Sequential variants of a nanobody against a Gammaproteobacterial glycoside hydrolase family protein

The surface covered by the binder is a mostly helical patch near the C-terminal end of the target, a glycoside hydrolase family protein from Gammaproteobacteria. Its centre is greasy, formed by L115, A120, I125, V128, A131 and L132. Charged residues surround it: K124 on one side, D135 on another, and the acidic pair E141 and D142 near the chain's end. Proteins of this broad class typically cut the bonds between sugars. Everything said here about structure and binding comes from computer prediction, and nothing has been measured.

Target sequence: MANRKKLKQLIALHEGLKLTPYRCPSNKLTIGYGRNLEDNGILKSEADLMMANDIDAAEHELAANVPCYQSLCQVRKAVLIDMSYNMGWPTLSKFKRFFAALNDENYSEAAAEMLDSRWADQVKIRAVRLALMMDTGQWPEDL

The binder is a nanobody, a single antibody domain that usually grips its target with three loops, CDR1, CDR2 and CDR3. Residues are numbered sequentially along each chain, not by an antibody scheme.

Starting binder sequence: EVQLVESGGGLVQAGGSLRLSCVASGITIRGSALAWYRQPPGNERDWVATIYGSHEFYADSVKGRFTVSRDNAKNTLYLQMNSLEPEDTATYYCWDFRRNIWGQGTLVTVSS

The two are predicted to dock like this:
Amino acid sequence: MANRKKLKQLIALHEGLKLTPYRCPSNKLTIGYGRNLEDNGILKSEADLMMANDIDAAEHELAANVPCYQSLCQVRKAVLIDMSYNMGWPTLSKFKRFFAALNDENYSEAAAEMLDSRWADQVKIRAVRLALMMDTGQWPEDL
Amino acid sequence: EVQLVESGGGLVQAGGSLRLSCVASGITIRGSALAWYRQPPGNERDWVATIYGSHEFYADSVKGRFTVSRDNAKNTLYLQMNSLEPEDTATYYCWDFRRNIWGQGTLVTVSS
């Protein structure tokens, strides 16, 4: 289509851009350039892009706030990213004994501190999987 | 070679109790991350309980009725099931998180 750029500009002009959900005149949950979320949802490719962006944001925040982050192996970095993705950095930053153990490279103790938390009681098997990854530095065999 | 062997399944009346065992070989149960899963007839495997170190976690459907434990001397994982309901009817499996190894399962049937 020779004028796809102009068509995108035209649609953006008519629909506007909303980065948070709103109700259209037909009372449908809507976002972006008029995407009816209620009836159409999102595509898997859109969900994958959102996840990639959220992972990048979590990693940048961890790199800025956790002094030992860059020295961690890939698996242990993934543990921190998953935890921050789940609970957010403000909540994760309160895990004082966990980070003390992590800074001492005492990964068995760091894993125990993860399991000794309200978060672990809430997310259960997710916490056990992440604690095992922290303890061993190994990816789970069931992935 | 790592192996997990479940036993203790059987027929039990609703409201009854049963204790399942999972004997491990090739690994030390002490310190291992281990779980119980169950597969109801015609359904997928559902997580039941997990033990790792001194920490225990339970699915909401079994919390307060089931208790996971281990005996390090016998290298055995247990599941104590109390106040059994017909919905607890399933094949029960033990599973090793680290090695992704399953036992063969033991059938529990809860009759009304």
């Amino acid at each position: 289509m020779a004028n796809r750029k102009k068509l995108k500009q035209l649609i953006a002009l008519h629909e506007g851009l909303k980065l948070t959900p709103y109700r259209c005149p037909s009372n449908k949950l809507t976002i972006g350039y008029g995407r009816n979320l209620e009836d159409n949802g999102i595509l898997k490719s859109e969900a994958d892009l959102m996840m990639a962006n959220d992972i990048d944001a979590a990693e940048h925040e961890l790199a800025a706030n956790v002094p030992c982050y860059q020295s961690l192996c890939q698996v242990r970095k993934a543990v921190l990213i998953d935890m921050s993705y789940n609970m957010g950095w403000p909540t994760l930053s309160k895990f004082k004994r966990f980070f003390a153990a992590l800074n001492d490279e005492n990964y068995s103790e760091a894993a125990a501190e993860m399991l000794d938390s309200r978060w672990a009681d809430q997310v259960k098997i997710r916490a056990v999987r992440l604690a095992l990854m922290m303890d061993t530095g190994q990816w789970p065999e069931d992935l | 070679e790592v192996q997990l062997v479940e036993s203790g399944g059987g027929l039990v009346q609703a409201g009854g109790s049963l204790r399942l065992s999972c004997v491990a070989s090739g690994i030390t149960i002490r310190g291992s991350a281990l779980a119980w899963y169950r597969q109801p007839p015609g359904n997928e495997r559902d997580w039941v309980a997990t033990i790792y170190g001194s920490h225990e976690f339970y699915a909401d459907s079994v919390k307060g009725r089931f208790t996971v434990s281990r005996d390090n001397a016998k290298n055995t994982l247990y599941l104590q099931m109390n106040s059994l309901e017909p919905e607890d009817t399933a094949t029960y499996y033990c599973w090793d998180f680290r090695r992704n190894i399953w036992g063969q399962g033991t059938l529990v049937t809860v009759s009304s």

In the starting model, CDR2 does most of the work. The binder's F57 lies against L115, A120, K124 and V128, while Y52 covers L115, V128, A131 and L132 and hydrogen-bonds to D135. T50 touches V128, H55 touches L115, and the backbone of Y58 hydrogen-bonds to K124. From the framework, W47 contacts K124 and I125, and D60 forms a salt bridge with K124. CDR3 adds F97 against I125 and V128, W95 against D142, and N100 against E141 and D142. Each variant below is compared with the running best, which at first is this starting design.

The first variant combines A33M in CDR1 with Y52R in CDR2. It ranks far worse, and the starting design remains the running best. Before the edits, A33 only grazes V128 and L132, whereas Y52 has broad nonpolar contact and a hydrogen bond to D135. Afterwards the model finds no reliable placement for the binder, so no new contacts can be read. A likely factor is the loss of the tyrosine ring from a greasy surface, but the pair does not show which edit matters more.

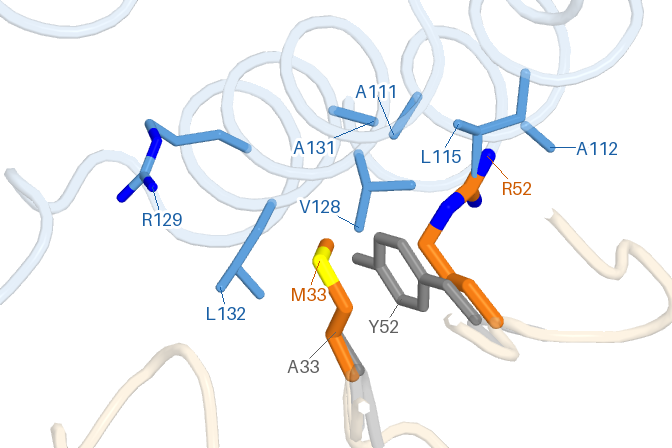
Close-up of A33M and Y52R laid onto the earlier design's pose, with the old side chains gray, the new ones orange and target residues A111, A112, L115, V128, R129, A131 and L132 blue. Here and below, any dashes link polar atoms that lie close in one sampled model; the discussion ignores those that don't recur across predictions.

The next variant pairs T50M in CDR2 with F97G in CDR3. It is predicted to be strongly deleterious, and the running best is unchanged. T50 sits against V128, and F97 against I125 and V128. With both replaced, the predicted complex loses any dependable arrangement. Glycine has no side chain to cover the nonpolar surface that F97 occupies, which may contribute, though the effect of T50M cannot be separated from it.

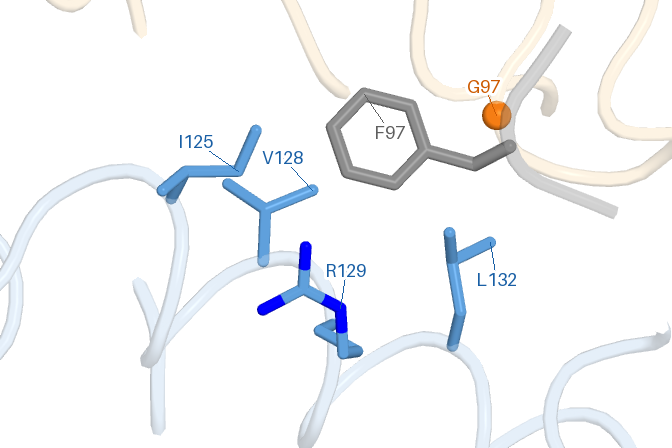
Close-up of F97G, with target residues I125, V128, R129 and L132.

Two CDR2 edits, T50W and H55I, come together in the variant that follows. This one also ranks far worse than the running best and is set aside. The original T50 contacts V128 and H55 contacts L115; the edited binder has no trustworthy pose from which to read replacements. Tryptophan is much larger than threonine, so crowding at position 50 is a plausible cause, but H55I could share the blame.

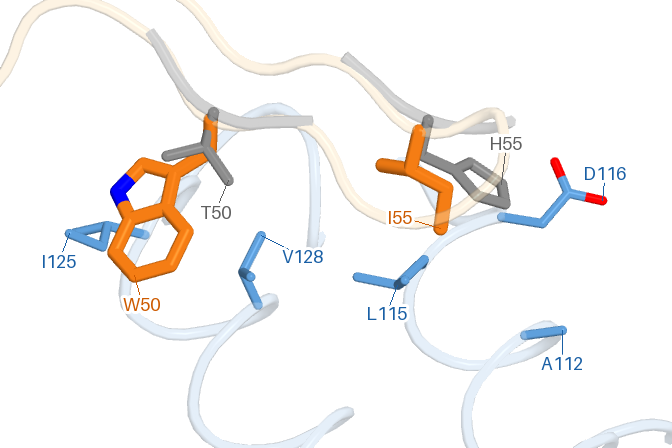
Close-up of T50W and H55I laid onto the earlier design's pose, with target residues A112, L115, D116, I125 and V128.

A33F tests a single CDR1 position. The edit is predicted to be strongly deleterious, and the starting design stays in place. A33 makes only slight contact with V128 and L132, and the phenylalanine version yields no settled binding pose. Because nothing else changes, the loss belongs to this edit. Phenylalanine is nonpolar, like the surface nearby, so size is the likelier problem: the small alanine may leave room that a bulky ring takes away.

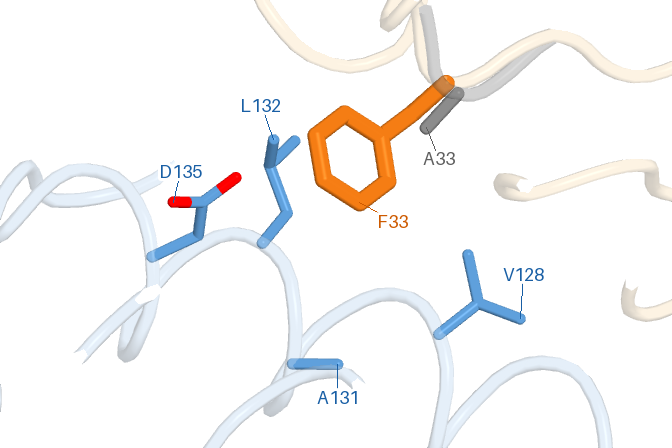
Close-up of A33F laid onto the earlier design's pose, with target residues V128, A131, L132 and D135.

Three CDR2 edits, T50I, F57P and Y58I, make up the next variant. It ranks far worse and does not replace the running best. I50 still touches V128, but P57 has no lasting contact with the target, and the hydrogen bond from the backbone of residue 58 to K124 disappears. The binder shifts: Y37 now meets I125, D46 forms a salt bridge with K124, and W47 trades K124 and I125 for V128, while Y52 loses L115. The new contacts apparently do not compensate for the missing phenylalanine surface, although the three edits cannot be judged separately.

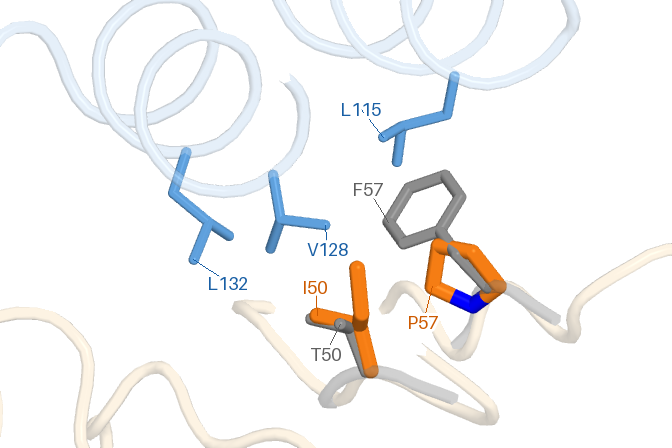
Close-up of T50I and F57P, with the old binder laid onto the new pose and target residues L115, V128 and L132.

G53R places a long, positively charged side chain in CDR2. The variant ranks better and becomes the running best. G53 has no steady contact with the target, whereas R53 hydrogen-bonds to both the side chain and the backbone of S108 and forms a salt bridge with D135. Elsewhere, Y37 gains contact with I125 and F97 with R129. The probable benefit is that a side chain now reaches target surface that glycine leaves unused.

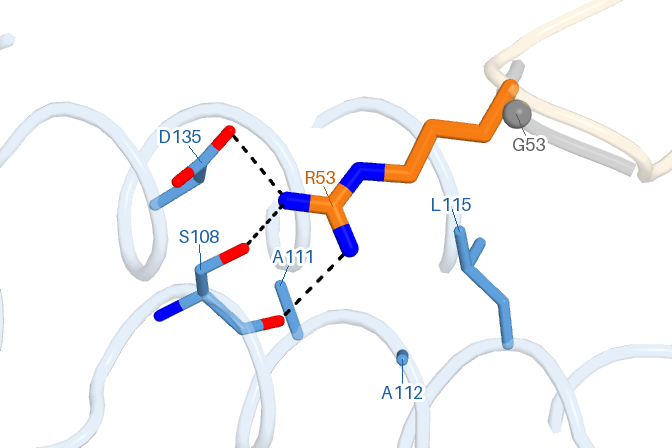
Close-up of G53R, with target residues S108, A111, A112, L115 and D135.

With R53 in place, F57L exchanges an aromatic side chain in CDR2 for a smaller nonpolar one. It is predicted to bind far more weakly, so the running best keeps F57. There, F57 spans L115, A120, D121, K124 and V128; L57 retains only K124 and V128. F97 also loses R129, and the binder's K63 comes near K124, which carries the same charge. The simplest inference is that leucine is greasy enough but too small to cover the same area.

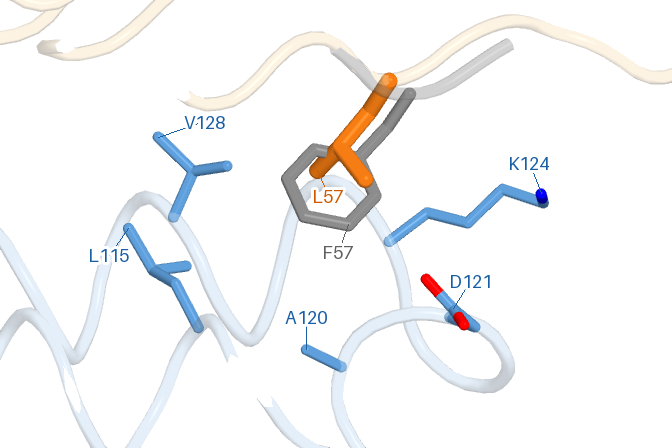
Close-up of F57L, with target residues L115, A120, D121, K124 and V128.

R30K in CDR1 and R99N in CDR3 are tried together. The pair is predicted to be neutral, and the running best is retained. Neither R30 nor K30 makes a steady contact with the target, and position 99 only grazes E141 before and after. H55 gains contact with D116, with no clear change in rank. Residues this marginal to the interface would be expected to matter little, though a small gain from one edit could hide a small loss from the other.

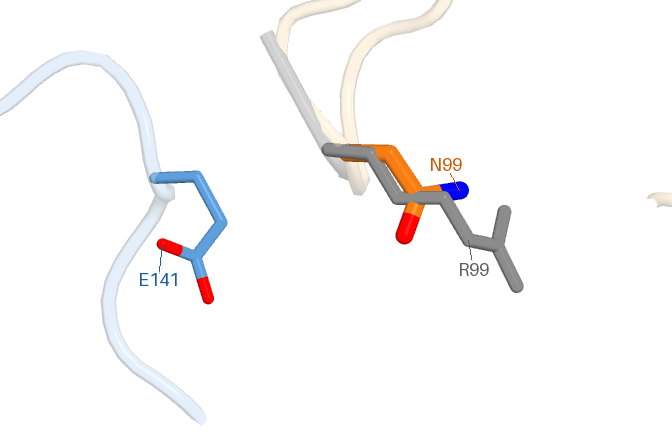
Close-up of R99N, with target residue E141.

N100Y puts a large aromatic residue in CDR3, beside the target's acidic end. It ranks far worse, and N100 remains. On paper the local contacts grow: N100 touches E141 and D142, while Y100 touches both, adds P140 and hydrogen-bonds to D142. H55 also picks up D116. Against that, Y37 loses I125 and R53 loses its hydrogen bond to the backbone of S108. These modest losses do not readily account for so large a drop, and the contacts leave it largely unexplained.

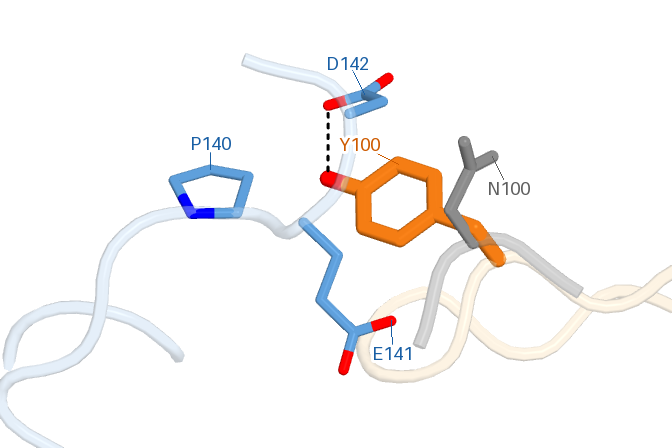
Close-up of N100Y, with target residues P140, E141 and D142.

F57M returns to the central CDR2 position with a long, flexible, nonpolar side chain. The variant ranks worse, a plain loss but not among the largest, and F57 is kept. M57 still covers A120, K124 and V128 but gives up L115 and D121; H55 gains D116. Methionine thus holds more of the original surface than leucine does at this position and loses less. The pattern suggests that covered area matters here and that the phenylalanine ring supplies it best.

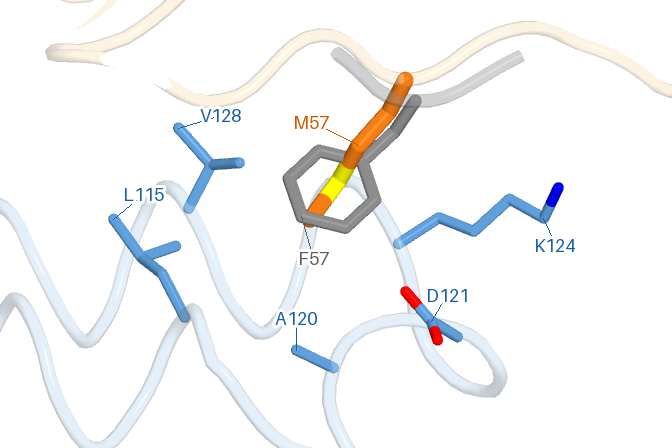
Close-up of F57M, with target residues L115, A120, D121, K124 and V128.

The CDR2 edits Y52D and H55T are combined in another variant. It is predicted to be strongly deleterious, leaving the running best as it was. Y52 offers a broad nonpolar face and a hydrogen bond to D135. D52 instead lies against D135 with the same negative charge, and T55 merely brushes S108 where H55 had contacted L115. The binder takes up a different pose. Repulsion between the two acids is a reasonable partial explanation, but the contribution of H55T is unknown.

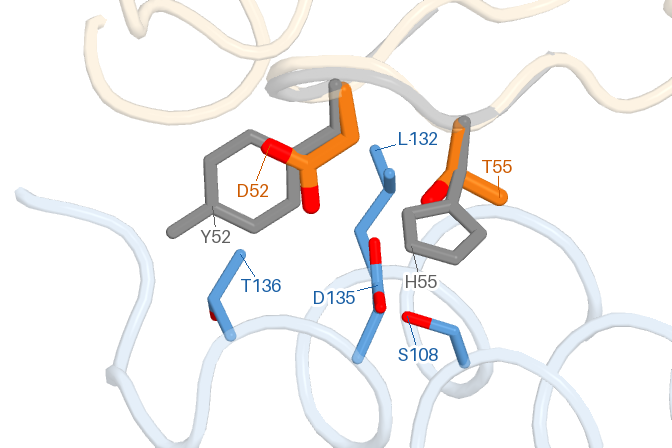
Close-up of Y52D and H55T, with the old binder laid onto the new pose and target residues S108, L132, D135 and T136.

A33L, F57M and A59M enlarge or reshape three positions at once, one in CDR1 and two in CDR2. The combination ranks far worse and is not adopted. Beforehand, A33 grazes V128 and L132, A59 grazes K124, and F57 makes its wide contact. Afterwards the modelled binder has no dependable position. F57M alone costs less than this, so the additional loss presumably comes from A33L, A59M or the combination, perhaps through added bulk where alanine fits closely.

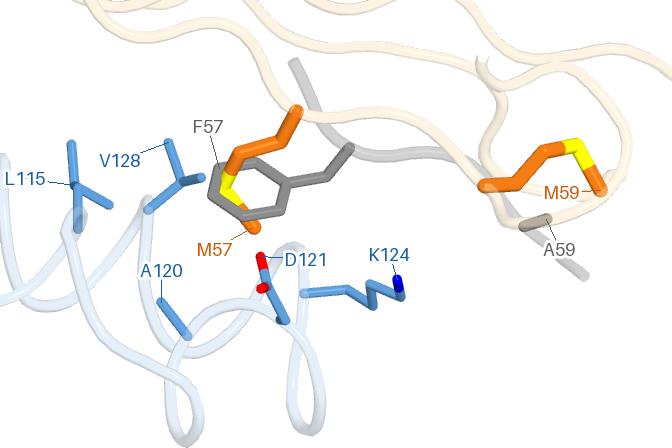
Close-up of F57M and A59M, with target residues L115, A120, D121, K124 and V128.

N100H tries a different ring at the CDR3 position facing the acidic residues. It is predicted to bind far more weakly, and the running best again keeps asparagine. H100 touches E141 and D142 just as N100 does. H55 gains D116, while Y37 loses I125 and F97 loses R129. With the local contacts preserved, the listed changes do not explain the size of the drop. What can be said is that contact with the acidic pair is not enough to make a substitution acceptable here.

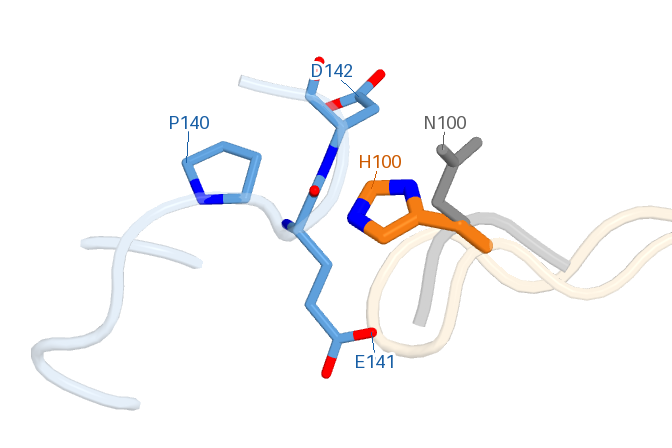
Close-up of N100H, with target residues P140, E141 and D142.

F97M and R98N alter two neighbouring residues in CDR3. Together they rank better, and the pair joins the running best. M97 keeps the contacts of F97 with I125, V128 and R129 and adds L132. N98 settles against L132, where R98 had only grazed L132, Q138 and E141. H55 also gains D116. The improvement may reflect fuller cover of the nonpolar surface around L132, but it belongs to the pair, since neither edit is tested alone.

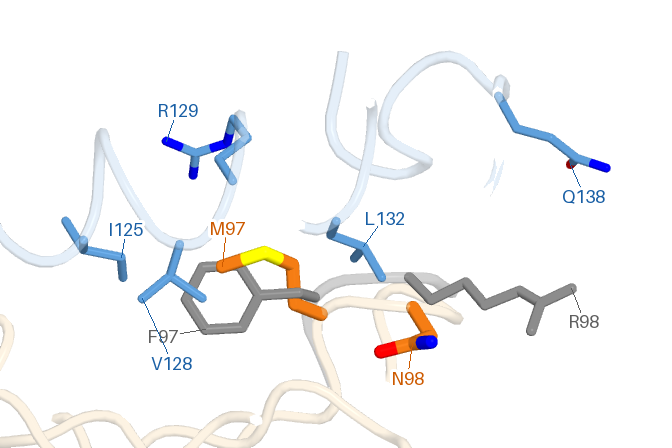
Close-up of F97M and R98N, with target residues I125, V128, R129, L132 and Q138.

Y52K in CDR2 and N100D in CDR3 introduce opposite charges at two contact positions. The variant ranks far worse, and neither edit is retained. K52 keeps V128 and L132 but loses L115, A131 and the hydrogen bond to D135. D100 leaves E141 and D142 and forms a salt bridge with K124 in a different overall pose. One new charge pair evidently does not make up for the changed interface; the loss of tyrosine's broad contact probably contributes, but the edits are not separated.

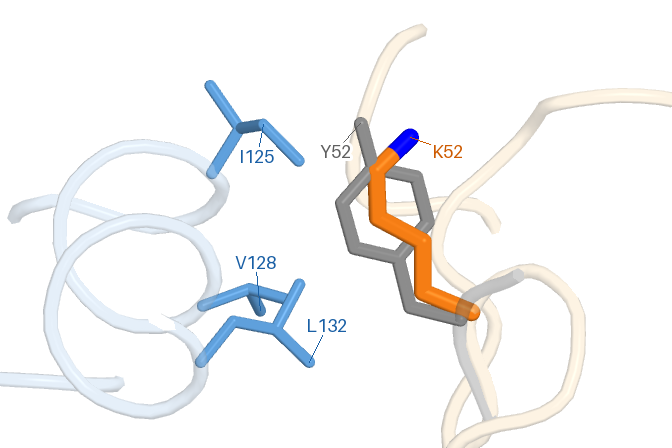
Close-up of Y52K, with the old binder laid onto the new pose and target residues I125, V128 and L132.

R53Q removes the positive charge from CDR2 position 53 while leaving a fairly long polar side chain. Its effect is predicted to be neutral, and R53 stays in the running best. The hydrogen bonds to S108 and the salt bridge with D135 vanish, but Q53 lies against A112 and L115 instead. The two sets of contacts seem to be roughly interchangeable. This suggests that position 53 benefits from a side chain that reaches the target, without strictly requiring a positive charge.

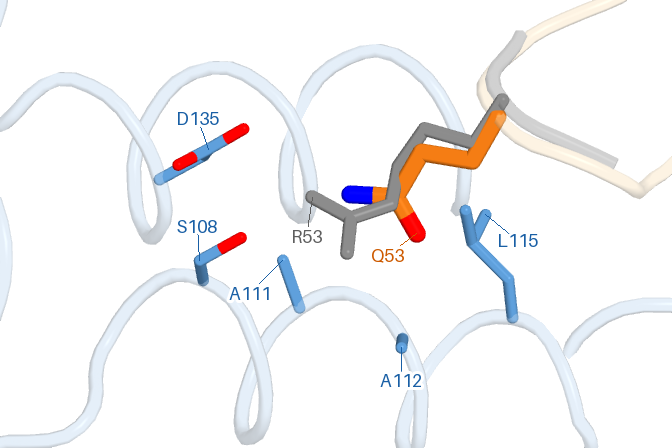
Close-up of R53Q, with target residues S108, A111, A112, L115 and D135.

I29L in CDR1 is combined with S54E and H55W in CDR2. The variant ranks better and replaces the running best. Positions 29 and 54 have no steady target contact before or after the edits. H55 touches L115 and D116; W55 keeps both and adds A112. The larger aromatic surface of tryptophan is the most visible reason for the gain, but I29L and S54E could also contribute, so the credit remains shared.

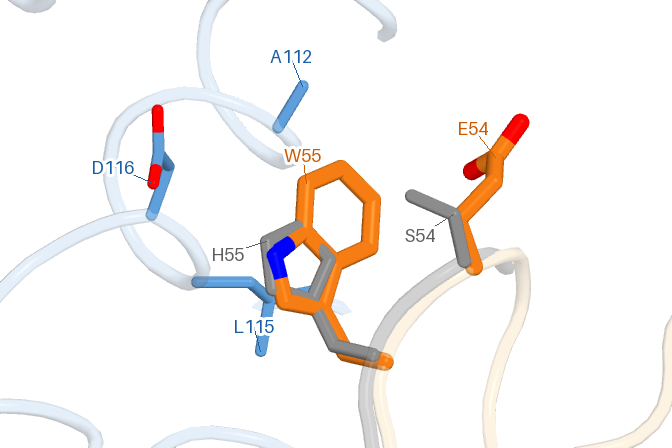
Close-up of S54E and H55W, with target residues A112, L115 and D116.

This is the overall best design. It differs from the start by I29L, G53R, S54E, H55W, F97M and R98N, and it ranks far better than the starting binder, with a confidently predicted interface. Whether it binds in reality is unknown.

Final binder sequence: EVQLVESGGGLVQAGGSLRLSCVASGITLRGSALAWYRQPPGNERDWVATIYREWEFYADSVKGRFTVSRDNAKNTLYLQMNSLEPEDTATYYCWDMNRNIWGQGTLVTVSS

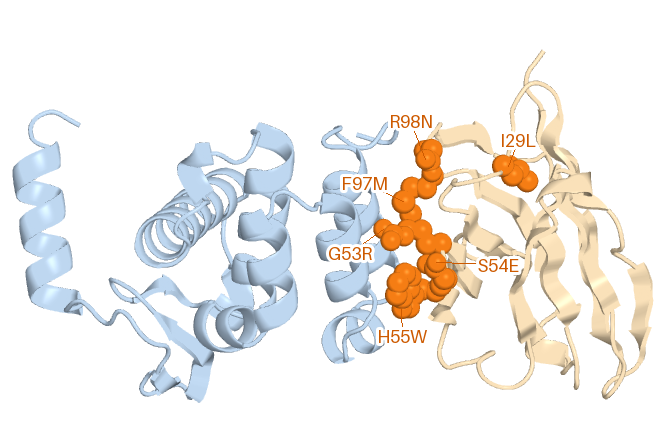
The whole final complex, with the target pale blue, the binder pale orange and the side chains that differ from the start shown as orange spheres.

Taken together, the predictions favor a binder that covers the nonpolar centre of this target with broad side chains and meets its charged edge selectively. Position 57 gives the clearest lesson: phenylalanine is preferred, methionine is worse and leucine far worse, in step with the target surface each covers. Proline also accompanies a large loss there, but alongside other edits. At position 52, tyrosine combines nonpolar contact with a hydrogen bond to D135. Arginine, aspartate and lysine all appear in strongly deleterious variants, always with a second edit, so keeping tyrosine is a sensible but not isolated conclusion.

Small residues seem to suit the tighter places. At position 33, phenylalanine alone is strongly deleterious, and methionine and leucine occur only in failing combinations, so alanine is the safer choice. Threonine at position 50 is likewise best left alone, with the caution that its replacements by methionine, tryptophan and isoleucine were never tested singly.

Toward S108, A112 and L115, position 53 favors a side chain with reach: arginine improves on glycine, and glutamine performs about as well as arginine. Tryptophan at position 55 extends contact across A112, L115 and D116, although its benefit is bundled with two other edits. In CDR3, methionine at 97 and asparagine at 98 are favored as a pair around L132. Asparagine at 100 should be kept beside E141 and D142, since tyrosine and histidine each cause a large predicted loss despite preserving those contacts.

K124 is met by the binder's D60 through a salt bridge and by the backbone of Y58 through a hydrogen bond. D60 was never varied, so its importance is inferred only from the contact. What to avoid is bulk at position 33, a smaller side chain at 57, an acid facing D135, and the assumption that an added contact or salt bridge must improve binding.